# Redesigning a minibinder against a bacterial 3-hydroxyacyl-[acyl-carrier-protein] dehydratase

The binder covered a largely hydrophobic surface of bacterial 3-hydroxyacyl-[acyl-carrier-protein] dehydratase, where beta strands run beside a helix. All structures and binding outcomes described here came from calculation, not measurement.

Target sequence: MPMDIKAIEKCIPHRYPFLLVDRVLELVPDERILAVKNVSVSDPFLAGHFPGNPVVPGVLLIEGIAQAAGILGHLYVDGGLSQCLLTEVTHARFRRPVVPGDVVTYDVRVTKRRAPFFWFEAKCLVDGQPVVEVKLSAFIK

Starting binder sequence: SEEEEAEEMLMEFIESFLEKAQKLAEEIKETDDEEDAYSKRILIALYLMHANFLMNLLKRGQAEEFLFN

Co-folded model of the target and the binder:
């Protein structure tokens, strides 16, 4: 189920400049979400990170994964916006930097659900290559 | 009260985030793997961000609103 930015804004409370998901390519209930962030040279989180060498902070790649997880979790919330809080992140690997011009694909898969707690395995992909791999759990209500 | 219950839940999350950050900091001291240490420093930053966010909710009396809506 593809979603544009207006549909995304109905699922999670995040807004510019902290909304880190531009569109959803696929959403499969109880299974996975595939979402996209276009990294622009004008993205405000690149200011100061680092002068002359812009790189997406690793923390924001995980935050983007969390926002994608929150969109999936919205399917299990009674109305309103999904309140998503990461509770644990494990097995994190950051394989290479993400830079302006990259298109980040968040591939987030549900491994367990016991509402209001969710467990996921997730990747960020650039040009089909994994650049981030994590396991995470979240409180989504 | 519901506000007191919500505040206790947020405090438990905060304590958990701080404990996880401390554990990761100790693990960094024991590893020779620079890639592993780098990943753990990012996770520490993430847990501290979440703890700070929740502490601000407590300071503003917004725990019940956040958890119980």
């Amino acid at each position: 189920m593809p979603m544009d930015i207006k549909a995304i804004e109905k699922c999670i409370p995040h807004r510019y400049p902290f909304l880190l998901v531009d569109r959803v390519l696929e959403l499969v209930p109880d299974e996975r979400i595939l979402a996209v962030k276009n990294v622009s040279v004008s993205d405000p989180f690149l200011a100061g990170h680092f002068p002359g060498n812009p790189v997406v902070p690793g923390v924001l790649l995980i935050e983007g994964i969390a926002q994608a997880a929150g969109i999936l979790g919205h399917l299990y919330v009674d109305g309103g916006l999904s309140q998503c809080l990461l509770t644990e992140v494990t097995h994190a690997r950051f394989r290479r930097p993400v830079v302006p011009g990259d298109v980040v694909t968040y591939d987030v898969r549900v491994t367990k659900r016991r509402a209001p707690f969710f467990w996921f395995e997730a990747k960020c992909l650039v040009d089909g290559q994994p650049v981030v791999e994590v396991k995470l759990s979240a409180f989504i209500k | 009260s519901e506000e007191e219950e919500a505040e206790e839940m947020l405090m438990e999350f905060i304590e958990s985030f701080l404990e996880k950050a401390q554990k990761l900091a100790e693990e960094i001291k024991e590893t020779d793997d620079e890639e592993d240490a780098y990943s753990k420093r990012i996770l520490i930053a993430l847990y501290l961000m979440h703890a700070n966010f929740l502490m601000n909710l407590l300071k503003r009396g917004q725990a019940e609103e956040f958890l119980f809506n």

The binder's first helix set Phe13, Phe17 and Lys20 against the target strand from Leu85 to Glu88. Its second helix spanned the site from target Phe94 to Leu85, also reaching Gly58, Val59 and Ile62 on the target helix. Every change below was made in the binder and judged against the running best, initially the starting design.

## Round 1: Leu67Asn

Leu67Asn was predicted to be deleterious. Leu67, on the binder's third helix, had rested against target Phe139, and the variant could not be placed reliably. A polar amide was probably a poorer neighbour for that aromatic ring.

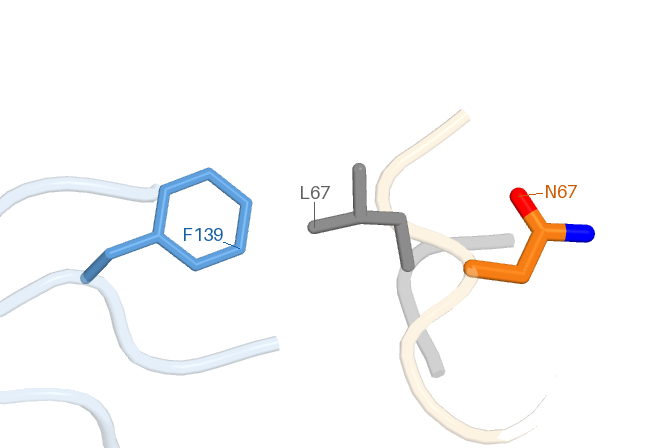
Leu67Asn near target Phe139, with the old side chain in gray, the new one in orange and the target in blue. The close-ups each come from a single predicted structure, whose polar contacts are dashed; only those that persist from model to model count as bonds in the text.

## Round 2: Lys20Asn + Ser39Trp + Phe66Thr

Lys20Asn + Ser39Trp + Phe66Thr was predicted to be strongly deleterious, leaving no dependable binding pose. Ser39 had fitted against target Ala92 and Phe94, where tryptophan may have been too bulky. Lys20 had touched target Glu88 and Phe66 had grazed target Gln83, so those changes could also have contributed.

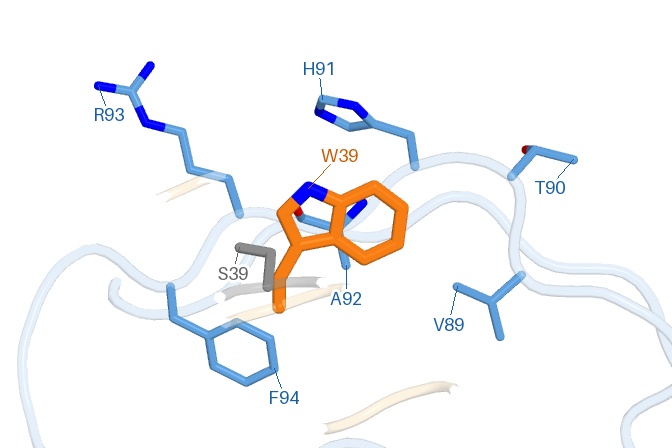
Ser39Trp beside the target stretch from Val89 to Phe94.

## Round 3: Lys20Gln

The prediction for Lys20Gln was neutral, and the change was not kept. Glutamine preserved the contact with target Glu88 and added a hydrogen bond to the backbone of target Thr87. A positive charge appeared dispensable here, despite the acidic neighbour.

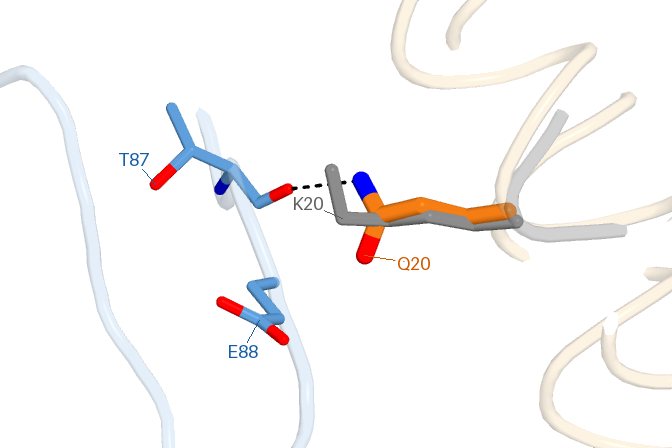
Lys20Gln with target Thr87 and Glu88.

## Round 4: Ile42Val + Tyr47Ser + Phe66Thr

Together, Ile42Val + Tyr47Ser + Phe66Thr were predicted to be strongly deleterious, and the binder's placement became uncertain. Ile42 had covered target Gly58, Val59 and Phe94, while Tyr47 had touched target Glu88 and hydrogen-bonded to the backbone of target Val89. Serine was probably too short to make that bond, although no change was isolated.

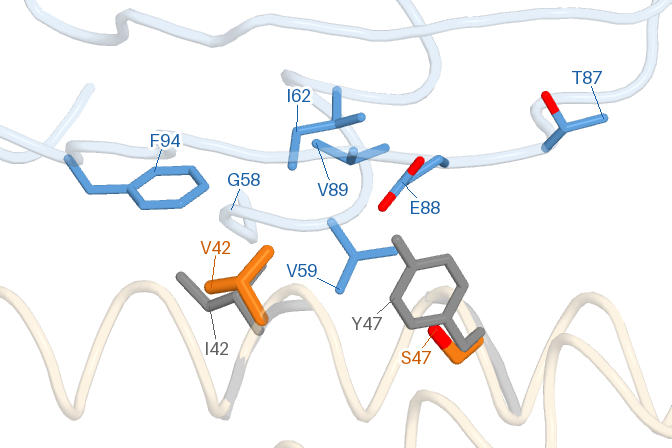
Ile42Val + Tyr47Ser overlaid on the earlier pose, near target Val59, Glu88, Val89 and Phe94.

## Round 5: Ser39Ala + Ile42Val

Ser39Ala + Ile42Val was predicted to be beneficial and became the running best. Ala39 stayed against target Ala92 and Phe94 without serine's hydrogen bond to the Ala92 backbone. Val42 retained isoleucine's partners, and binder Leu46 gained a contact with target Leu86. Compact nonpolar side chains may have let the helix settle better, and alanine favors helices, but the two effects could not be separated.

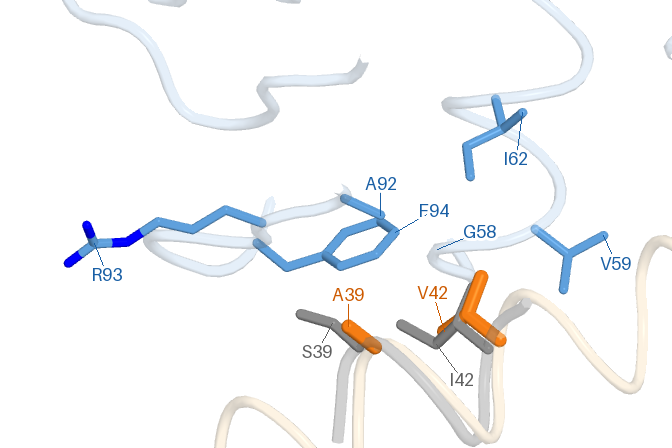
Ser39Ala + Ile42Val with target Gly58, Val59, Ala92 and Phe94.

## Round 6: Ala45Glu + Tyr47Phe

A deleterious effect was predicted for Ala45Glu + Tyr47Phe. Glu45 leaned on target Val59, which alanine had only brushed, and binder Lys20 gained a salt bridge to target Glu88. Phe47 touched target Val89 but lost the hydrogen bond to its backbone, along with the Glu88 contact. The missing hydroxyl was a plausible cause.

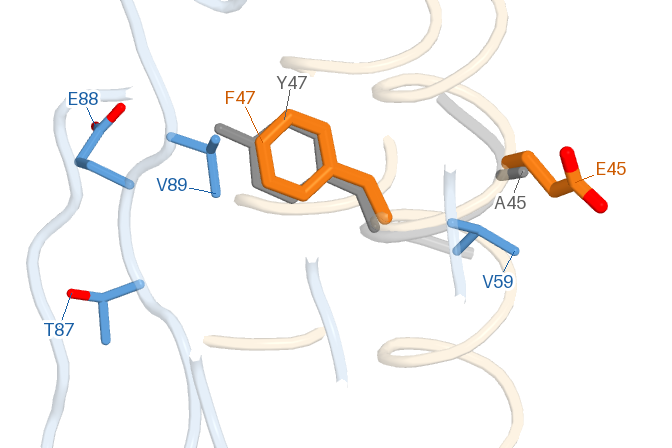
Ala45Glu + Tyr47Phe with target Val59, Thr87, Glu88 and Val89.

## Round 7: Glu12Gly + Lys20Met + Glu35Arg

Glu12Gly + Lys20Met + Glu35Arg was predicted to be beneficial, and all three were carried forward. Position 12 made no lasting target contact before or after, and Met20 lay against target Glu88 as lysine had. Whereas Glu35 had hardly reached target Arg93, Arg35 lay along target Arg95 and hydrogen-bonded to its backbone. That bond may have offset the nearby positive charges of both target arginines, but the gain could be assigned only to the trio.

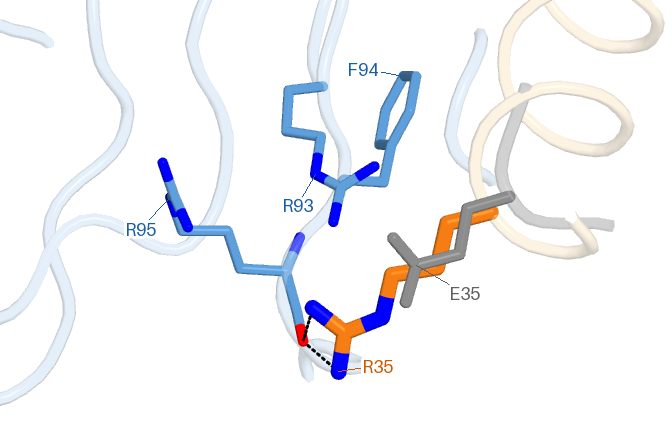
Glu35Arg with target Arg93, Phe94 and Arg95.

## Round 8: Asp33Glu

Asp33Glu was predicted to be strongly deleterious, with no trustworthy pose. Asp33 sat in a binder loop without a stable target contact, so the contacts did not explain the result. Aspartate often caps the start of a helix, a role glutamate might have filled less well.

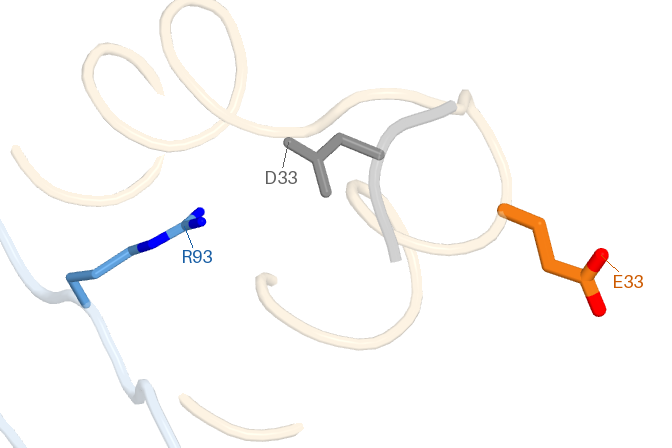
Asp33Glu overlaid on the earlier pose, with target Arg93.

## Round 9: Arg35Trp + Leu43Tyr + His50Val

For Arg35Trp + Leu43Tyr + His50Val, the prediction was strongly deleterious, and the complex was poorly defined. Leu43 had nestled against target Val89 and Ala92, where tyrosine may not have fitted. The variant also removed the arginine that bonded to target Arg95 and the histidine that covered target Leu85 and Leu86, leaving the cause unresolved.

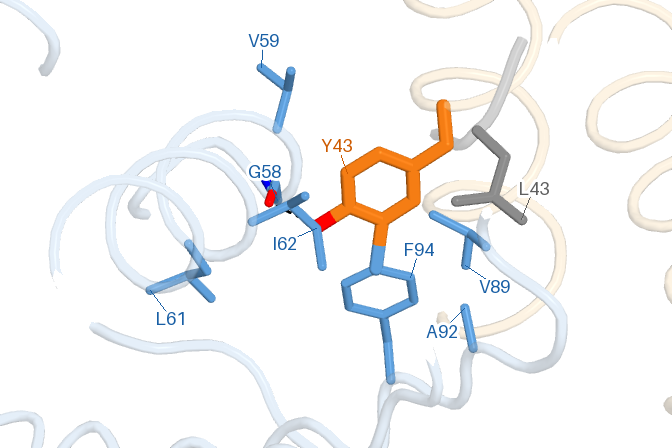
Leu43Tyr among target Ile62, Val89, Ala92 and Phe94.

## Round 10: His50Lys

His50Lys was predicted to be neutral, so histidine stayed. Lysine exchanged packing against target Leu85 and Leu86 for a salt bridge to target Glu63. The new charge pair seemed roughly to repay the lost packing.

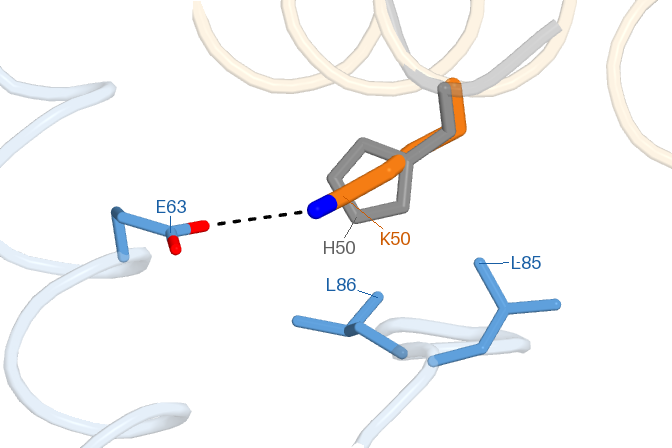
His50Lys with target Glu63, Leu85 and Leu86.

## Round 11: Tyr38His + Val42Thr + Leu67Ile

Tyr38His + Val42Thr + Leu67Ile was predicted to be strongly deleterious and gave no reliable placement. Tyr38 and Val42 had both met target Phe94, with Val42 also covering target Gly58 and Val59, while Leu67 had touched target Phe139. Threonine resembles valine in shape, so added polarity on this hydrophobic patch was one possible cause among the three changes.

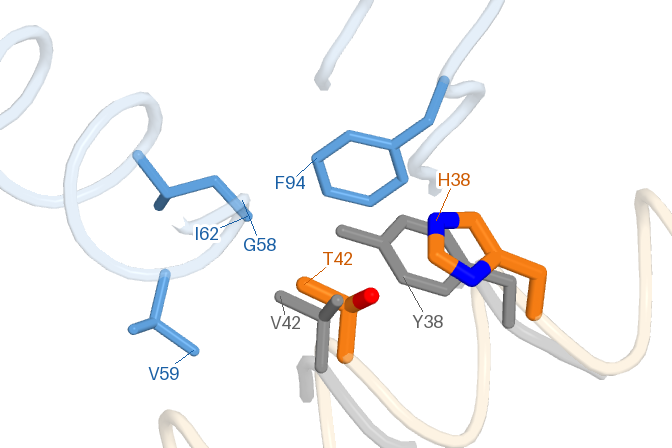
Tyr38His + Val42Thr with target Gly58, Val59, Ile62 and Phe94.

## Round 12: Met20Trp + Tyr47Gln + Met49Ala

A strongly deleterious outcome was predicted for Met20Trp + Tyr47Gln + Met49Ala, whose new contacts could not be established. Met20 had touched target Glu88, Tyr47 had bonded to the target Val89 backbone, and Met49 had covered target Val59. Crowding at position 20, a lost bond or reduced packing could each have mattered.

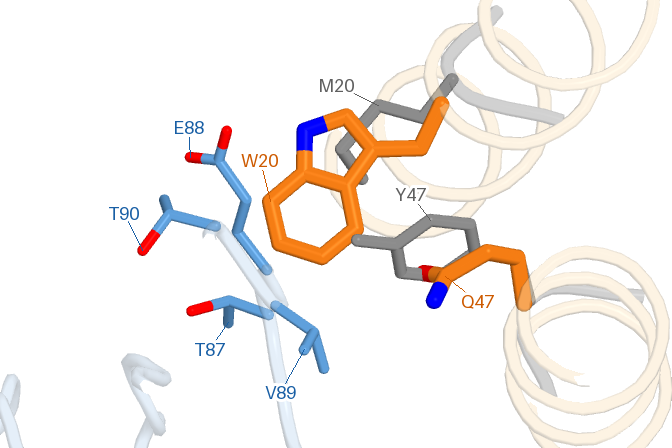
Met20Trp + Tyr47Gln overlaid on the earlier pose, beside target Thr87 to Thr90.

## Round 13: Phe17Tyr

Phe17Tyr was predicted to be beneficial and joined the running best. Phenylalanine had lain across target Leu85, Leu86 and Thr87, whereas tyrosine rested on Leu86 and hydrogen-bonded to its backbone. Satisfying that backbone group probably helped.

Nearby contacts shifted too. Binder Tyr47 reached target Leu86, binder His50 hydrogen-bonded to target Glu63, and binder Phe66 met target Leu85, while binder Leu67 left target Phe139.

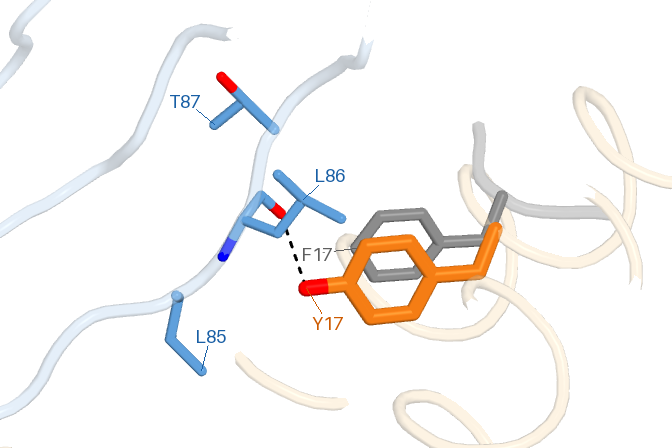
Phe17Tyr with target Leu85, Leu86 and Thr87.

## Round 14: Tyr47Arg + His50Trp

The pair Tyr47Arg + His50Trp was predicted to be strongly deleterious, without a credible bound arrangement. Both original residues had touched target Leu86, with Tyr47 bonding to the target Val89 backbone and His50 to target Glu63. Flexible, charged arginine and bulky tryptophan probably could not reproduce this geometry together.

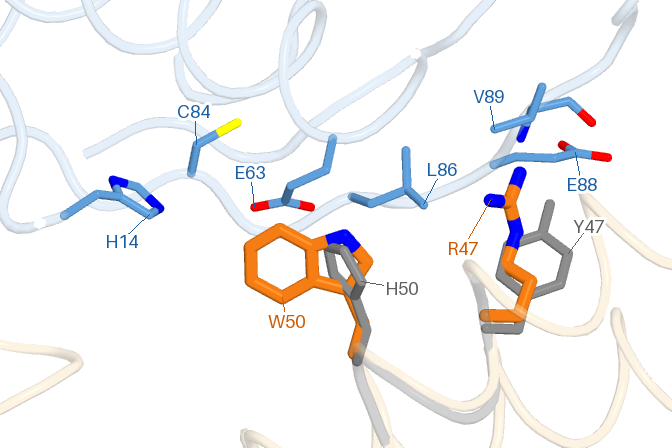
Tyr47Arg + His50Trp overlaid on the earlier pose, near target Glu63, Leu86, Glu88 and Val89.

## Round 15: Gln62Glu

Gln62Glu came out neutral in the prediction and was set aside. Neither side chain at this third-helix position engaged the target steadily, which likely explained why the added charge mattered little.

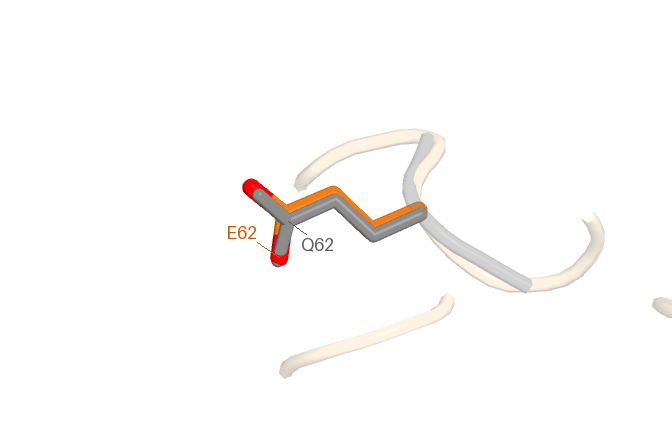
Gln62Glu, with no target residue close enough to be drawn.

## Round 16: Ala45Glu

On its own, Ala45Glu was predicted to be beneficial and was retained. Both alanine and glutamate only grazed target Val59, so the contacts did not account for the gain. The result pointed to Tyr47Phe as the liability in round 6, although the running best had changed since then.

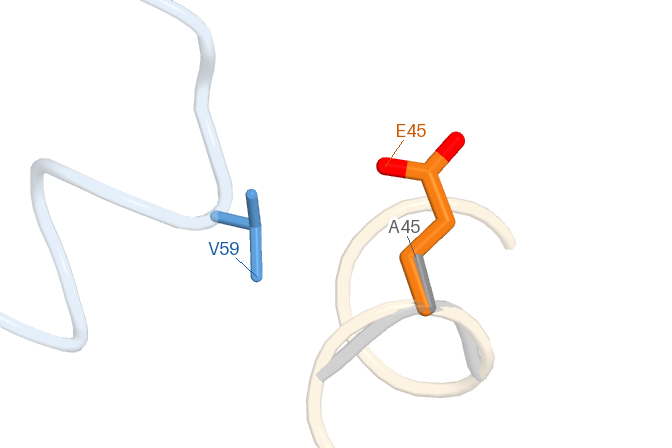
Ala45Glu with target Val59.

## Round 17: Glu45Leu + Leu46Ser + Phe66Tyr

Glu45Leu + Leu46Ser + Phe66Tyr was predicted to be strongly deleterious, and the binder could not be positioned with confidence. Leu46 had bridged target Val59, Ile62 and Leu86, a hydrophobic space that serine would probably leave unfilled. The variant also lost the newly favored Glu45 and altered Phe66, which had lain against target Gln83 and Leu85.

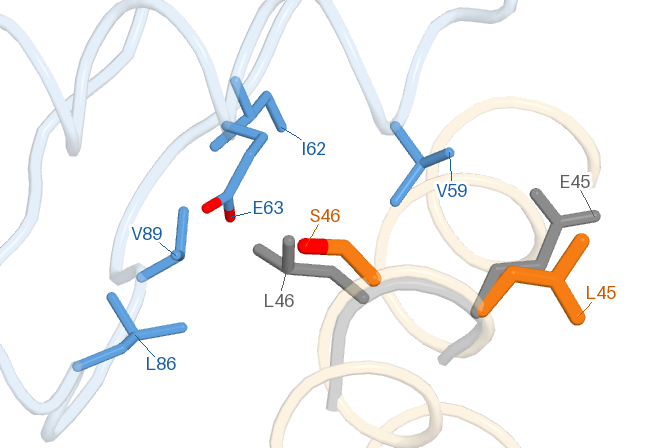
Glu45Leu + Leu46Ser overlaid on the earlier pose, near target Val59, Ile62 and Leu86.

## Round 18: Tyr47Glu

The predicted effect of Tyr47Glu was strongly deleterious, with no well-defined pose. This change isolated position 47, where tyrosine had touched target Leu86 and bonded to the target Val89 backbone. Glutamate lacked both the ring and the hydroxyl, and may also have been repelled by target Glu88.

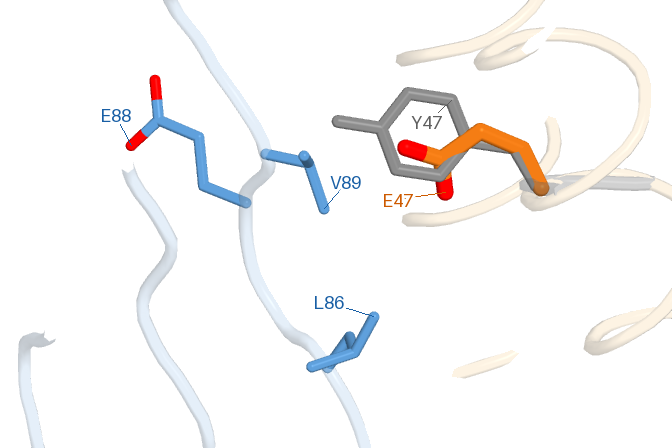
Tyr47Glu with target Leu86, Glu88 and Val89.

## The overall best design

The overall best came from round 16 and carried Glu12Gly + Phe17Tyr + Lys20Met + Glu35Arg + Ser39Ala + Ile42Val + Ala45Glu. Relative to the start, this combination was predicted to be strongly beneficial, and its interface was modelled with confidence.

Final binder sequence: SEEEEAEEMLMGFIESYLEMAQKLAEEIKETDDERDAYAKRVLIELYLMHANFLMNLLKRGQAEEFLFN

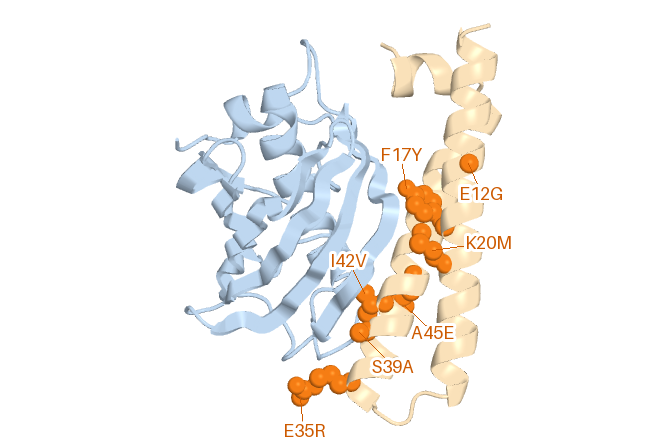
The whole final complex, with the target in pale blue, the binder in pale orange and side chains that differ from the start as orange spheres.

## What this target wants from a binder

The predictions favored hydrophobic packing combined with hydrogen bonds to the target's strand backbone. Binder Tyr17 and Tyr47 supplied both, bonding to target Leu86 and Val89 respectively. Binder position 50 accepted histidine or lysine, each able to engage target Glu63.

Along the binder's second helix, the favored pattern was compact Ala39 and Val42 with aromatic Tyr38 around target Phe94, and nonpolar Leu43, Leu46 and Met49 across the patch containing target Val59, Ile62 and Val89. Binder Phe13, Leu54 and Phe66 covered target Leu85. At the binder's margins, position 20 needed no positive charge, and the predictions preferred Asp33 and Glu45 for reasons the contacts did not reveal.

The predictions argued against replacing binder Tyr47, since every variant that did so fared worse. They also suggested avoiding large aromatics at binder positions 39 and 43 and polar side chains at 42 and 46, although that evidence came only from combined changes.